# Substitutions in a minibinder against a PAS/PAC sensor hybrid histidine kinase

The target is a PAS/PAC sensor hybrid histidine kinase from Burkholderiaceae, possibly a single domain of it.

Target sequence: MTTVLFVDDHQDAADSLSAIATALGHHSAVAYDGASAVRLAAETAFDLIFLDVSLPDEDGRDTCERIRVGASQNATVIALTGYAEIRGTQEMQKFDDCFIKPLDIDELESLLNGRG

Starting binder: SEEEREDRKAKRIAEKFKEFVIGQAAELNPEELEKVAKDTKRAMTYGFKLLAPKAKKRKEIVDEAIKRMREEYKEVKKNN

Modelled complex:
């Protein structure tokens, strides 16, 4: 059982992924901007955070740094990006991993289960 | 084929949505069920575009899951 946060300014995308995680048996929350994500992550210790790097109010990297100083400091933070060429760059080093959208459902399930 | 594989993935997840809702059915009145069904249909429709983009039967899978959800809800309530 994983407590997961989905951060994406596209509300239908965040809501849909959250609903899928819930149907799969996990606790899920959503945030649609960086400020909300930091606030929720400070109020609840999430295990896993999917974070869109292109947020409307701030850089997703700054959001990640702010999350890491609070209640969710031990969360696995995974960046979601539409741009394959930035994967593995220094700019992405603040995240635990980076996946190119769209996210594969098998990959989502594996991450939620903490899999081996 | 990859299309068939993604159809199977979508169908599996749609079944999970239905099971999740029906597990709460005793606590829902009909108005609450319809709100959940509408929200679930939207979540599956958009979510499958994200997670199973090559699936060919997404709409059919979603529509069938919602139909079965409503049918099973009625069975739960008929016995009360």
């Amino acid at each position: 059982m994983t407590t997961v946060l989905f951060v994406d300014d596209h509300q239908d995308a965040a809501d849909s992924l959250s609903a899928i995680a819930t149907a799969l048996g996990h606790h899920s929350a959503v945030a649609y901007d960086g400020a909300s994500a930091v606030r929720l992550a400070a109020e609840t210790a999430f295990d896993l955070i999917f974070l869109d790097v292109s947020l409307p109010d701030e850089d997703g990297r700054d959001t990640c740094e702010r999350i890491r100083v609070g209640a969710s400091q031990n969360a696995t933070v995974i960046a979601l990006t539409g741009y394959a060429e930035i994967r593995g760059t220094q700019e992405m080093q603040k995240f635990d991993d980076c996946f190119i959208k769209p996210l594969d459902i098998d990959e989502l399930e594996s991450l939620l289960n903490g899999r081996g | 084929s990859e299309e068939e594989r993604e159809d199977r993935k979508a169908k599996r997840i749609a079944e999970k949505f239905k099971e999740f809702v029906i597990g709460q059915a005793a606590e829902l009145n009909p108005e609450e069920l319809e709100k959940v069904a509408k929200d679930t249909k939207r979540a599956m429709t958009y979510g499958f575009k994200l997670l199973a983009p090559k699936a060919k039967k997404r709409k059919e899978i979603v529509d069938e899951a919602i139909k079965r959800m409503r049918e099973e809800y009625k069975e739960v309530k008929k016995n009360n």

All structures and binding outcomes here are computed predictions, with no affinity measurements behind them.

## Round 1: lysine 9 to leucine, arginine 12 to glutamate

The variant scores below the starting binder, which remains the template, the best design so far. In the binder's first helix, Lys9 forms salt bridges with target Asp104 and Asp106, and Arg12 with Asp106 and Glu109. Replacing both positive charges, one with a negative, probably suits this acidic patch poorly, and no reliable pose emerges.

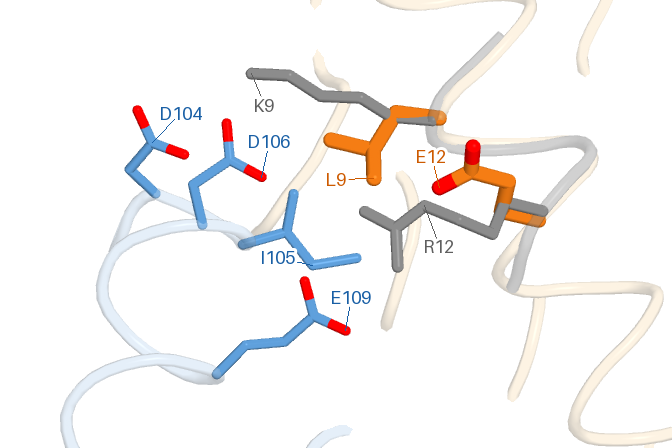
Leu9 and Glu12 overlaid on the earlier pose near target Asp104, Asp106 and Glu109, with old side chains gray, new ones orange and target residues blue. Each close-up shows one of several predicted models, with close polar atoms joined by dashes; only those that persist from model to model count as bonds in the text.

## Round 2: isoleucine 13 to aspartate, alanine 52 to glutamate

Computed binding goes down sharply. The binder's Ile13 rests against target Ile20 and Ile105, while Ala52, in a loop, has no stable contact. The variant's placement is uncertain, plausibly because aspartate brings charge onto a greasy surface.

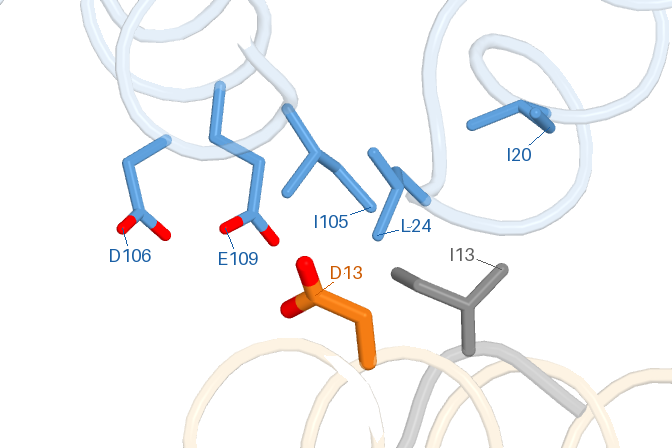
Asp13 overlaid on the earlier pose near target Ile20 and Ile105.

## Round 3: lysine 9 to phenylalanine, arginine 12 to lysine

This pair underperforms in silico and yields no dependable pose. Binder position 12 stays positive, but phenylalanine cannot reproduce Lys9's salt bridges to the target. Either substitution could be responsible.

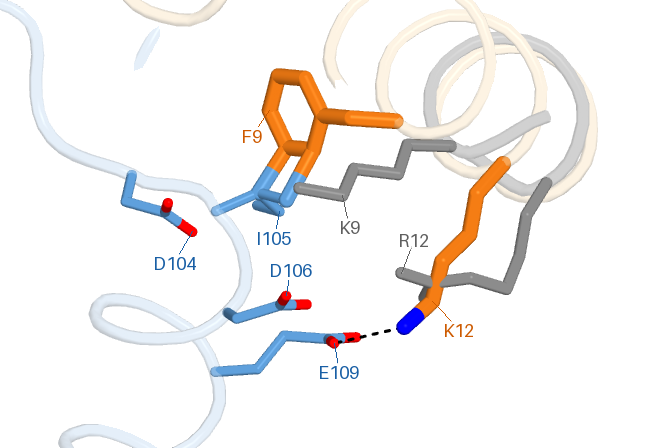
Phe9 and Lys12 with target Asp104, Asp106 and Glu109.

## Round 4: glycine 47 to glutamate, leucine 51 to lysine

The design scores far below the template. In the binder's second helix, Gly47 grazes target Ser16 and Ile20, and Leu51 nestles among Leu17, Ile20, Leu103 and Ile105. The pose becomes unreliable, possibly through crowding at 47 or buried charge at 51.

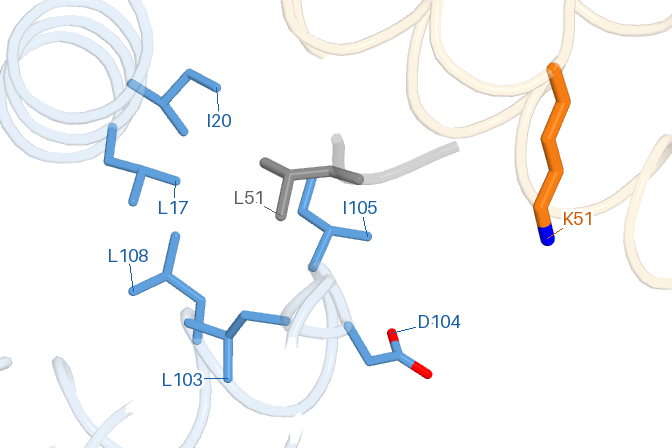
Lys51 overlaid on the earlier pose near target Leu17, Ile20, Leu103 and Ile105.

## Round 5: lysine 9 to histidine, alanine 43 to threonine, tyrosine 46 to arginine, leucine 51 to valine

Computed binding goes down, and the docking is uncertain. The binder gives up Lys9's charge, the Tyr46 ring that lies against target Asp12 and Ala13, and some nonpolar bulk at 51. Threonine also adds branching where Ala43 hydrogen-bonds to target Ser16 through the backbone. These effects cannot be separated.

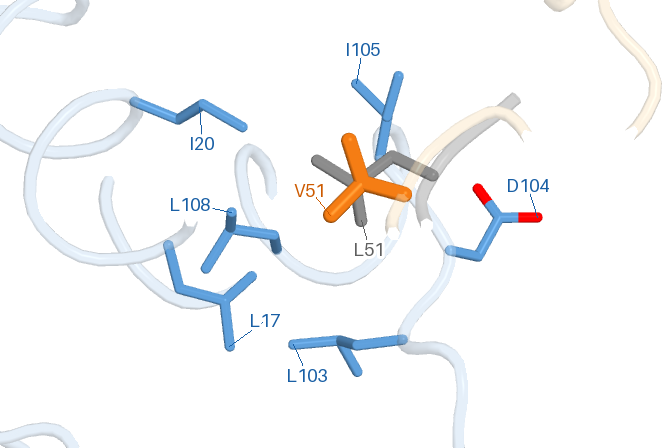
Val51 with target Leu17, Ile20, Leu103 and Ile105.

## Round 6: glutamate 6 to tyrosine, alanine 43 to leucine

The variant outperforms the template in silico and replaces it. Binder Glu6 had no lasting contact, whereas Tyr6 hydrogen-bonds to target Asp104. Leu43 keeps the backbone bond to target Ser16 and adds packing against Asp15 and Ala19. Together these gains appear to outweigh the lost salt bridges from binder Lys9 to Asp104 and Arg12 to Asp106.

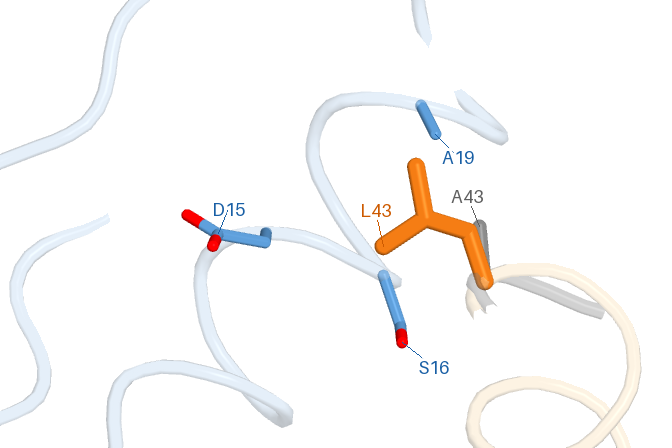
Leu43 with target Asp15, Ser16 and Ala19.

## Round 7: tyrosine 46 to phenylalanine, leucine 51 to isoleucine

This pair scores above the template and is carried forward. Binder Phe46 covers target Asp12 and Ala13 as tyrosine did. Ile51 retains target Ile20 and Ile105, including a backbone hydrogen bond with the latter, but loses Leu17 and Leu103. Binder Tyr6 now also leans on Asp104, yet the contacts offer no clear explanation for the gain.

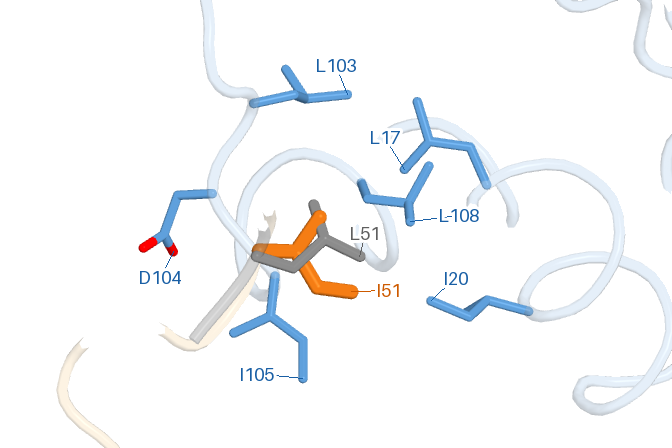
Ile51 with target Leu17, Ile20, Leu103 and Ile105.

## Round 8: phenylalanine 17 to tyrosine

Computed binding goes down steeply. Phe17, in the binder's first helix, lies against target Ala19, Ile20 and Ala23. One added hydroxyl leaves the variant without a credible pose, suggesting that this nonpolar spot has no room or partner for it.

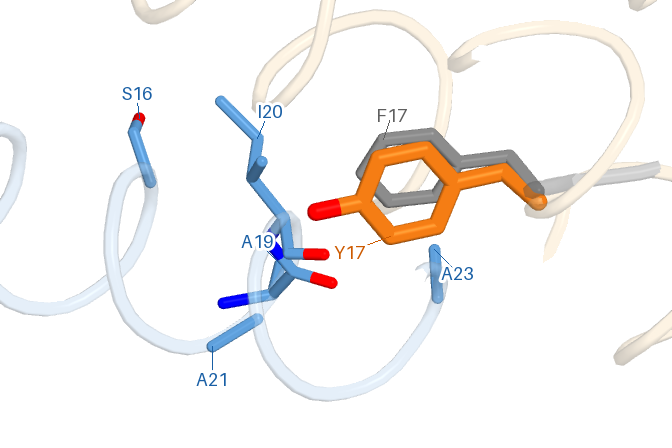
Tyr17 overlaid on the earlier pose near target Ala19, Ile20 and Ala23.

## Round 9: phenylalanine 17 to arginine, leucine 43 to phenylalanine, phenylalanine 46 to tyrosine, leucine 50 to histidine

The combination underperforms badly in silico, with no settled pose. Binder position 43 grows bulkier, 46 regains its original tyrosine, and polar histidine replaces the leucine touching target Ala13. Given round 8, charge at binder position 17 is a likely contributor.

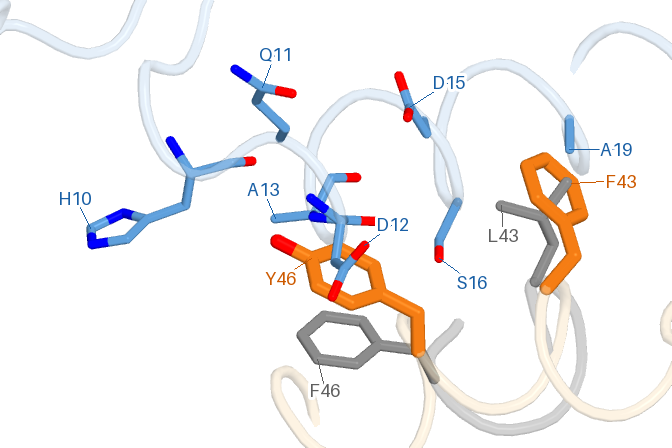
Phe43 and Tyr46 overlaid on the earlier pose near target Asp12, Ala13, Asp15 and Ser16.

## Round 10: tyrosine 6 to threonine, lysine 16 to isoleucine

The variant scores well below the template. Binder Ile16 keeps lysine's contact with target Ala23 and adds Leu24, but Thr6 loses tyrosine's hold on Asp104 and Ile105, presumably being too short. Salt bridges rearrange, and binder Ile51 loses its backbone bond to Ile105. The extra packing apparently cannot compensate.

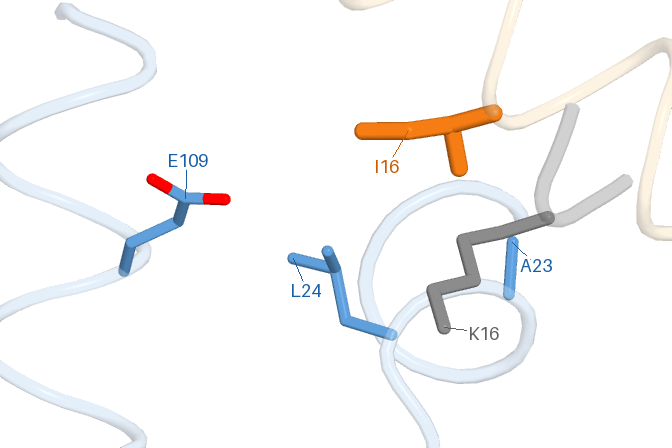
Ile16 with target Ala23, Leu24 and Glu109.

## Round 11: lysine 16 to alanine, phenylalanine 17 to histidine, leucine 50 to valine, isoleucine 51 to aspartate

Computed binding goes down by a wide margin, and no trustworthy pose remains. The binder's side chains shorten at 16 and 50, facing target Ala23 and Ala13. Positions 17 and 51 turn polar beside target Ile20, a probable mismatch that echoes rounds 4 and 8.

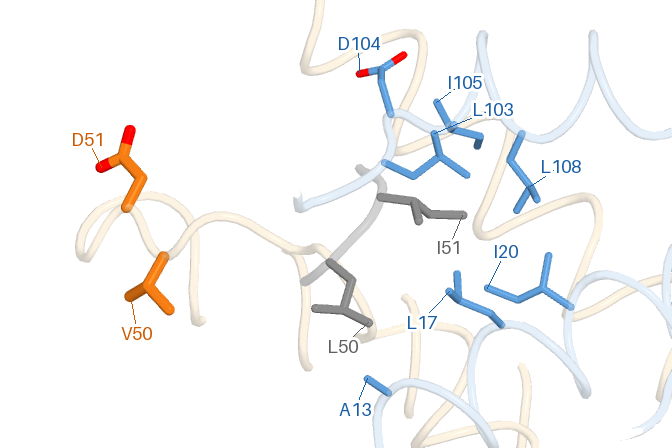
Asp51 and Val50 overlaid on the earlier pose near target Ala13, Ile20 and Ile105.

## Round 12: phenylalanine 20 to histidine

The variant scores level with the template, which stays. Binder Phe20 rests on target Thr22, while histidine only brushes it, so this first-helix contact seems to contribute little.

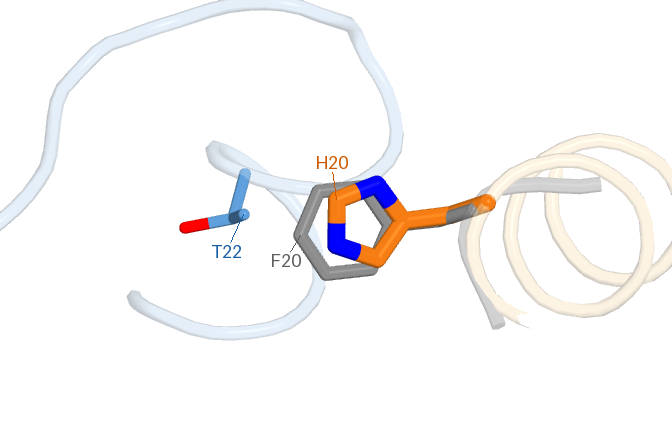
His20 with target Thr22.

## Round 13: leucine 50 to methionine

Computed binding goes up, making this the new template. From the binder's second helix, Leu50 touches only target Ala13, whereas Met50 also reaches Leu17 and Pro102. Its longer, flexible side chain probably fills this nonpolar recess more fully.

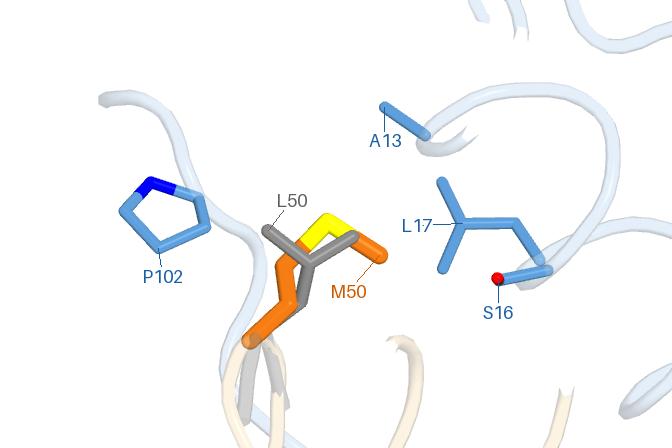
Met50 with target Ala13, Leu17 and Pro102.

## Round 14: phenylalanine 20 to leucine, glycine 23 to glutamate, glutamine 24 to glutamate, alanine 65 to valine

The set outperforms the template in silico and is adopted. Binder Leu20 still meets target Thr22, while positions 23, 24 and third-helix 65 stay off the interface. Packing shifts elsewhere: binder Ile13 gains target Leu24, Met44 gains Ala19, Leu43 trades Ala19 for Ser16, and Phe17 loses Ile20. Replacing glycine may steady the first helix, but no single substitution can be credited.

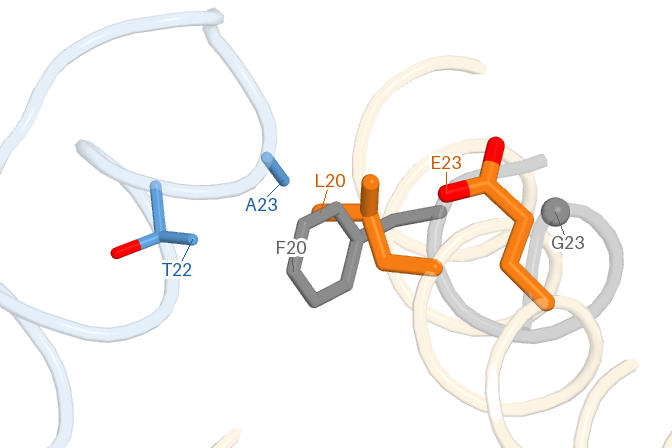
Leu20 and Glu23 with target Thr22 and Ala23.

## Round 15: phenylalanine 46 to lysine, phenylalanine 48 to tyrosine

This design scores far below the template. Binder Lys46 gains a salt bridge with target Asp12 but loses the ring's packing on His10 and Ala13. Tyr48 still touches target Ile20, now bringing a hydroxyl. The ion pair seems a poor exchange for aromatic coverage, though Tyr48 may share the cost.

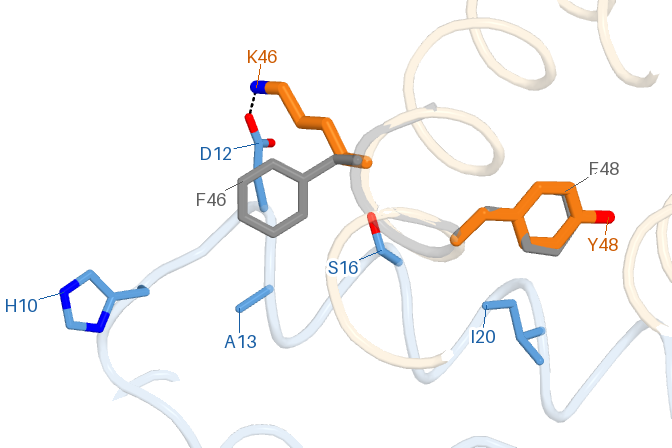
Lys46 and Tyr48 with target His10, Asp12, Ala13 and Ile20.

## Round 16: arginine 5 to alanine, arginine 12 to glutamine, phenylalanine 17 to tyrosine, methionine 44 to isoleucine

Computed binding goes down heavily, leaving the pose unresolved. The binder loses the arginines paired with target Asp106 and Glu109, and a branched residue replaces Met44 against Ala19 and Ile20. Tyr17, costly alone in round 8, might suffice to explain the drop.

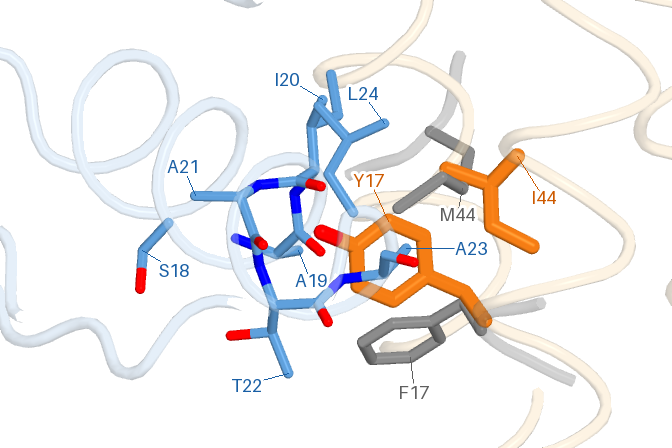
Tyr17 and Ile44 overlaid on the earlier pose near target Ala19, Ile20 and Ala23.

## Round 17: methionine 50 to leucine, isoleucine 51 to leucine

Restoring both original leucines underperforms markedly in silico. Binder Leu50 loses target Leu17 and only skims Ala13, Pro102 and Leu103. Leu51 keeps the backbone bond to target Ile105 but loses Ile20. Looser packing is the likely cause, consistent with round 13.

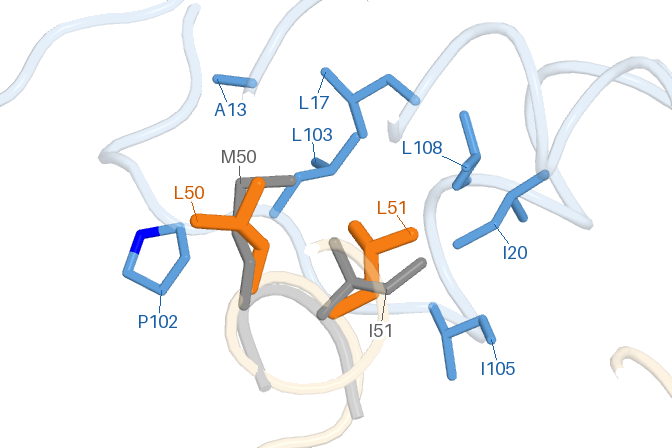
Leu50 and Leu51 with target Ala13, Leu17, Ile20, Pro102 and Ile105.

## The final design and what this target wants

The best design comes from round 14 and includes the substitutions of rounds 6, 7 and 13. It scores far above the start, with a confidently predicted interface.

Final binder: SEEERYDRKAKRIAEKFKELVIEEAAELNPEELEKVAKDTKRLMTFGFKMIAPKAKKRKEIVDEVIKRMREEYKEVKKNN

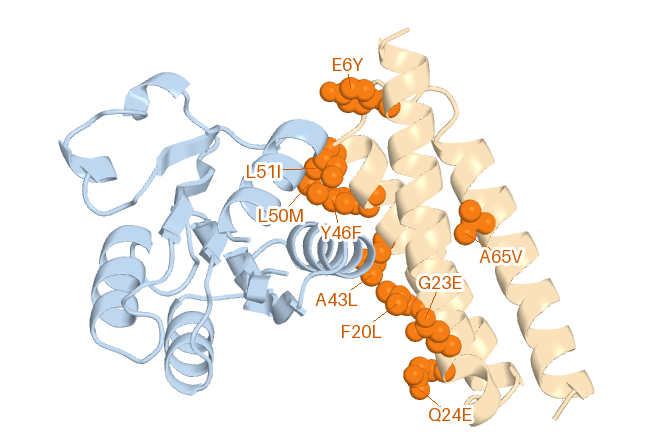
The final complex, with the target pale blue, the binder pale orange and side chains that differ from the start as orange spheres.

The predictions favor nonpolar binder residues over the target's hydrophobic face. Ile13 and Ile51 cover target Ile20 and Ile105, Phe17 meets Ala19 and Ala23, and Met50 reaches Leu17 and Pro102. The best-supported choices are phenylalanine at 17 and methionine at 50, each tested by a single substitution. Binder Leu43 and Phe46 extend the packing along the target helix carrying Asp12 and Ser16, while position 20 is tolerant.

At the target's acidic edge, the models favor binder Tyr6 beside Asp104 and positive residues at 5, 9 and 12 facing Asp106 and Glu109, although these were only changed in combinations. They argue against stripping those charges, adding a hydroxyl at 17, or placing charged side chains at 13, 17, 46 or 51.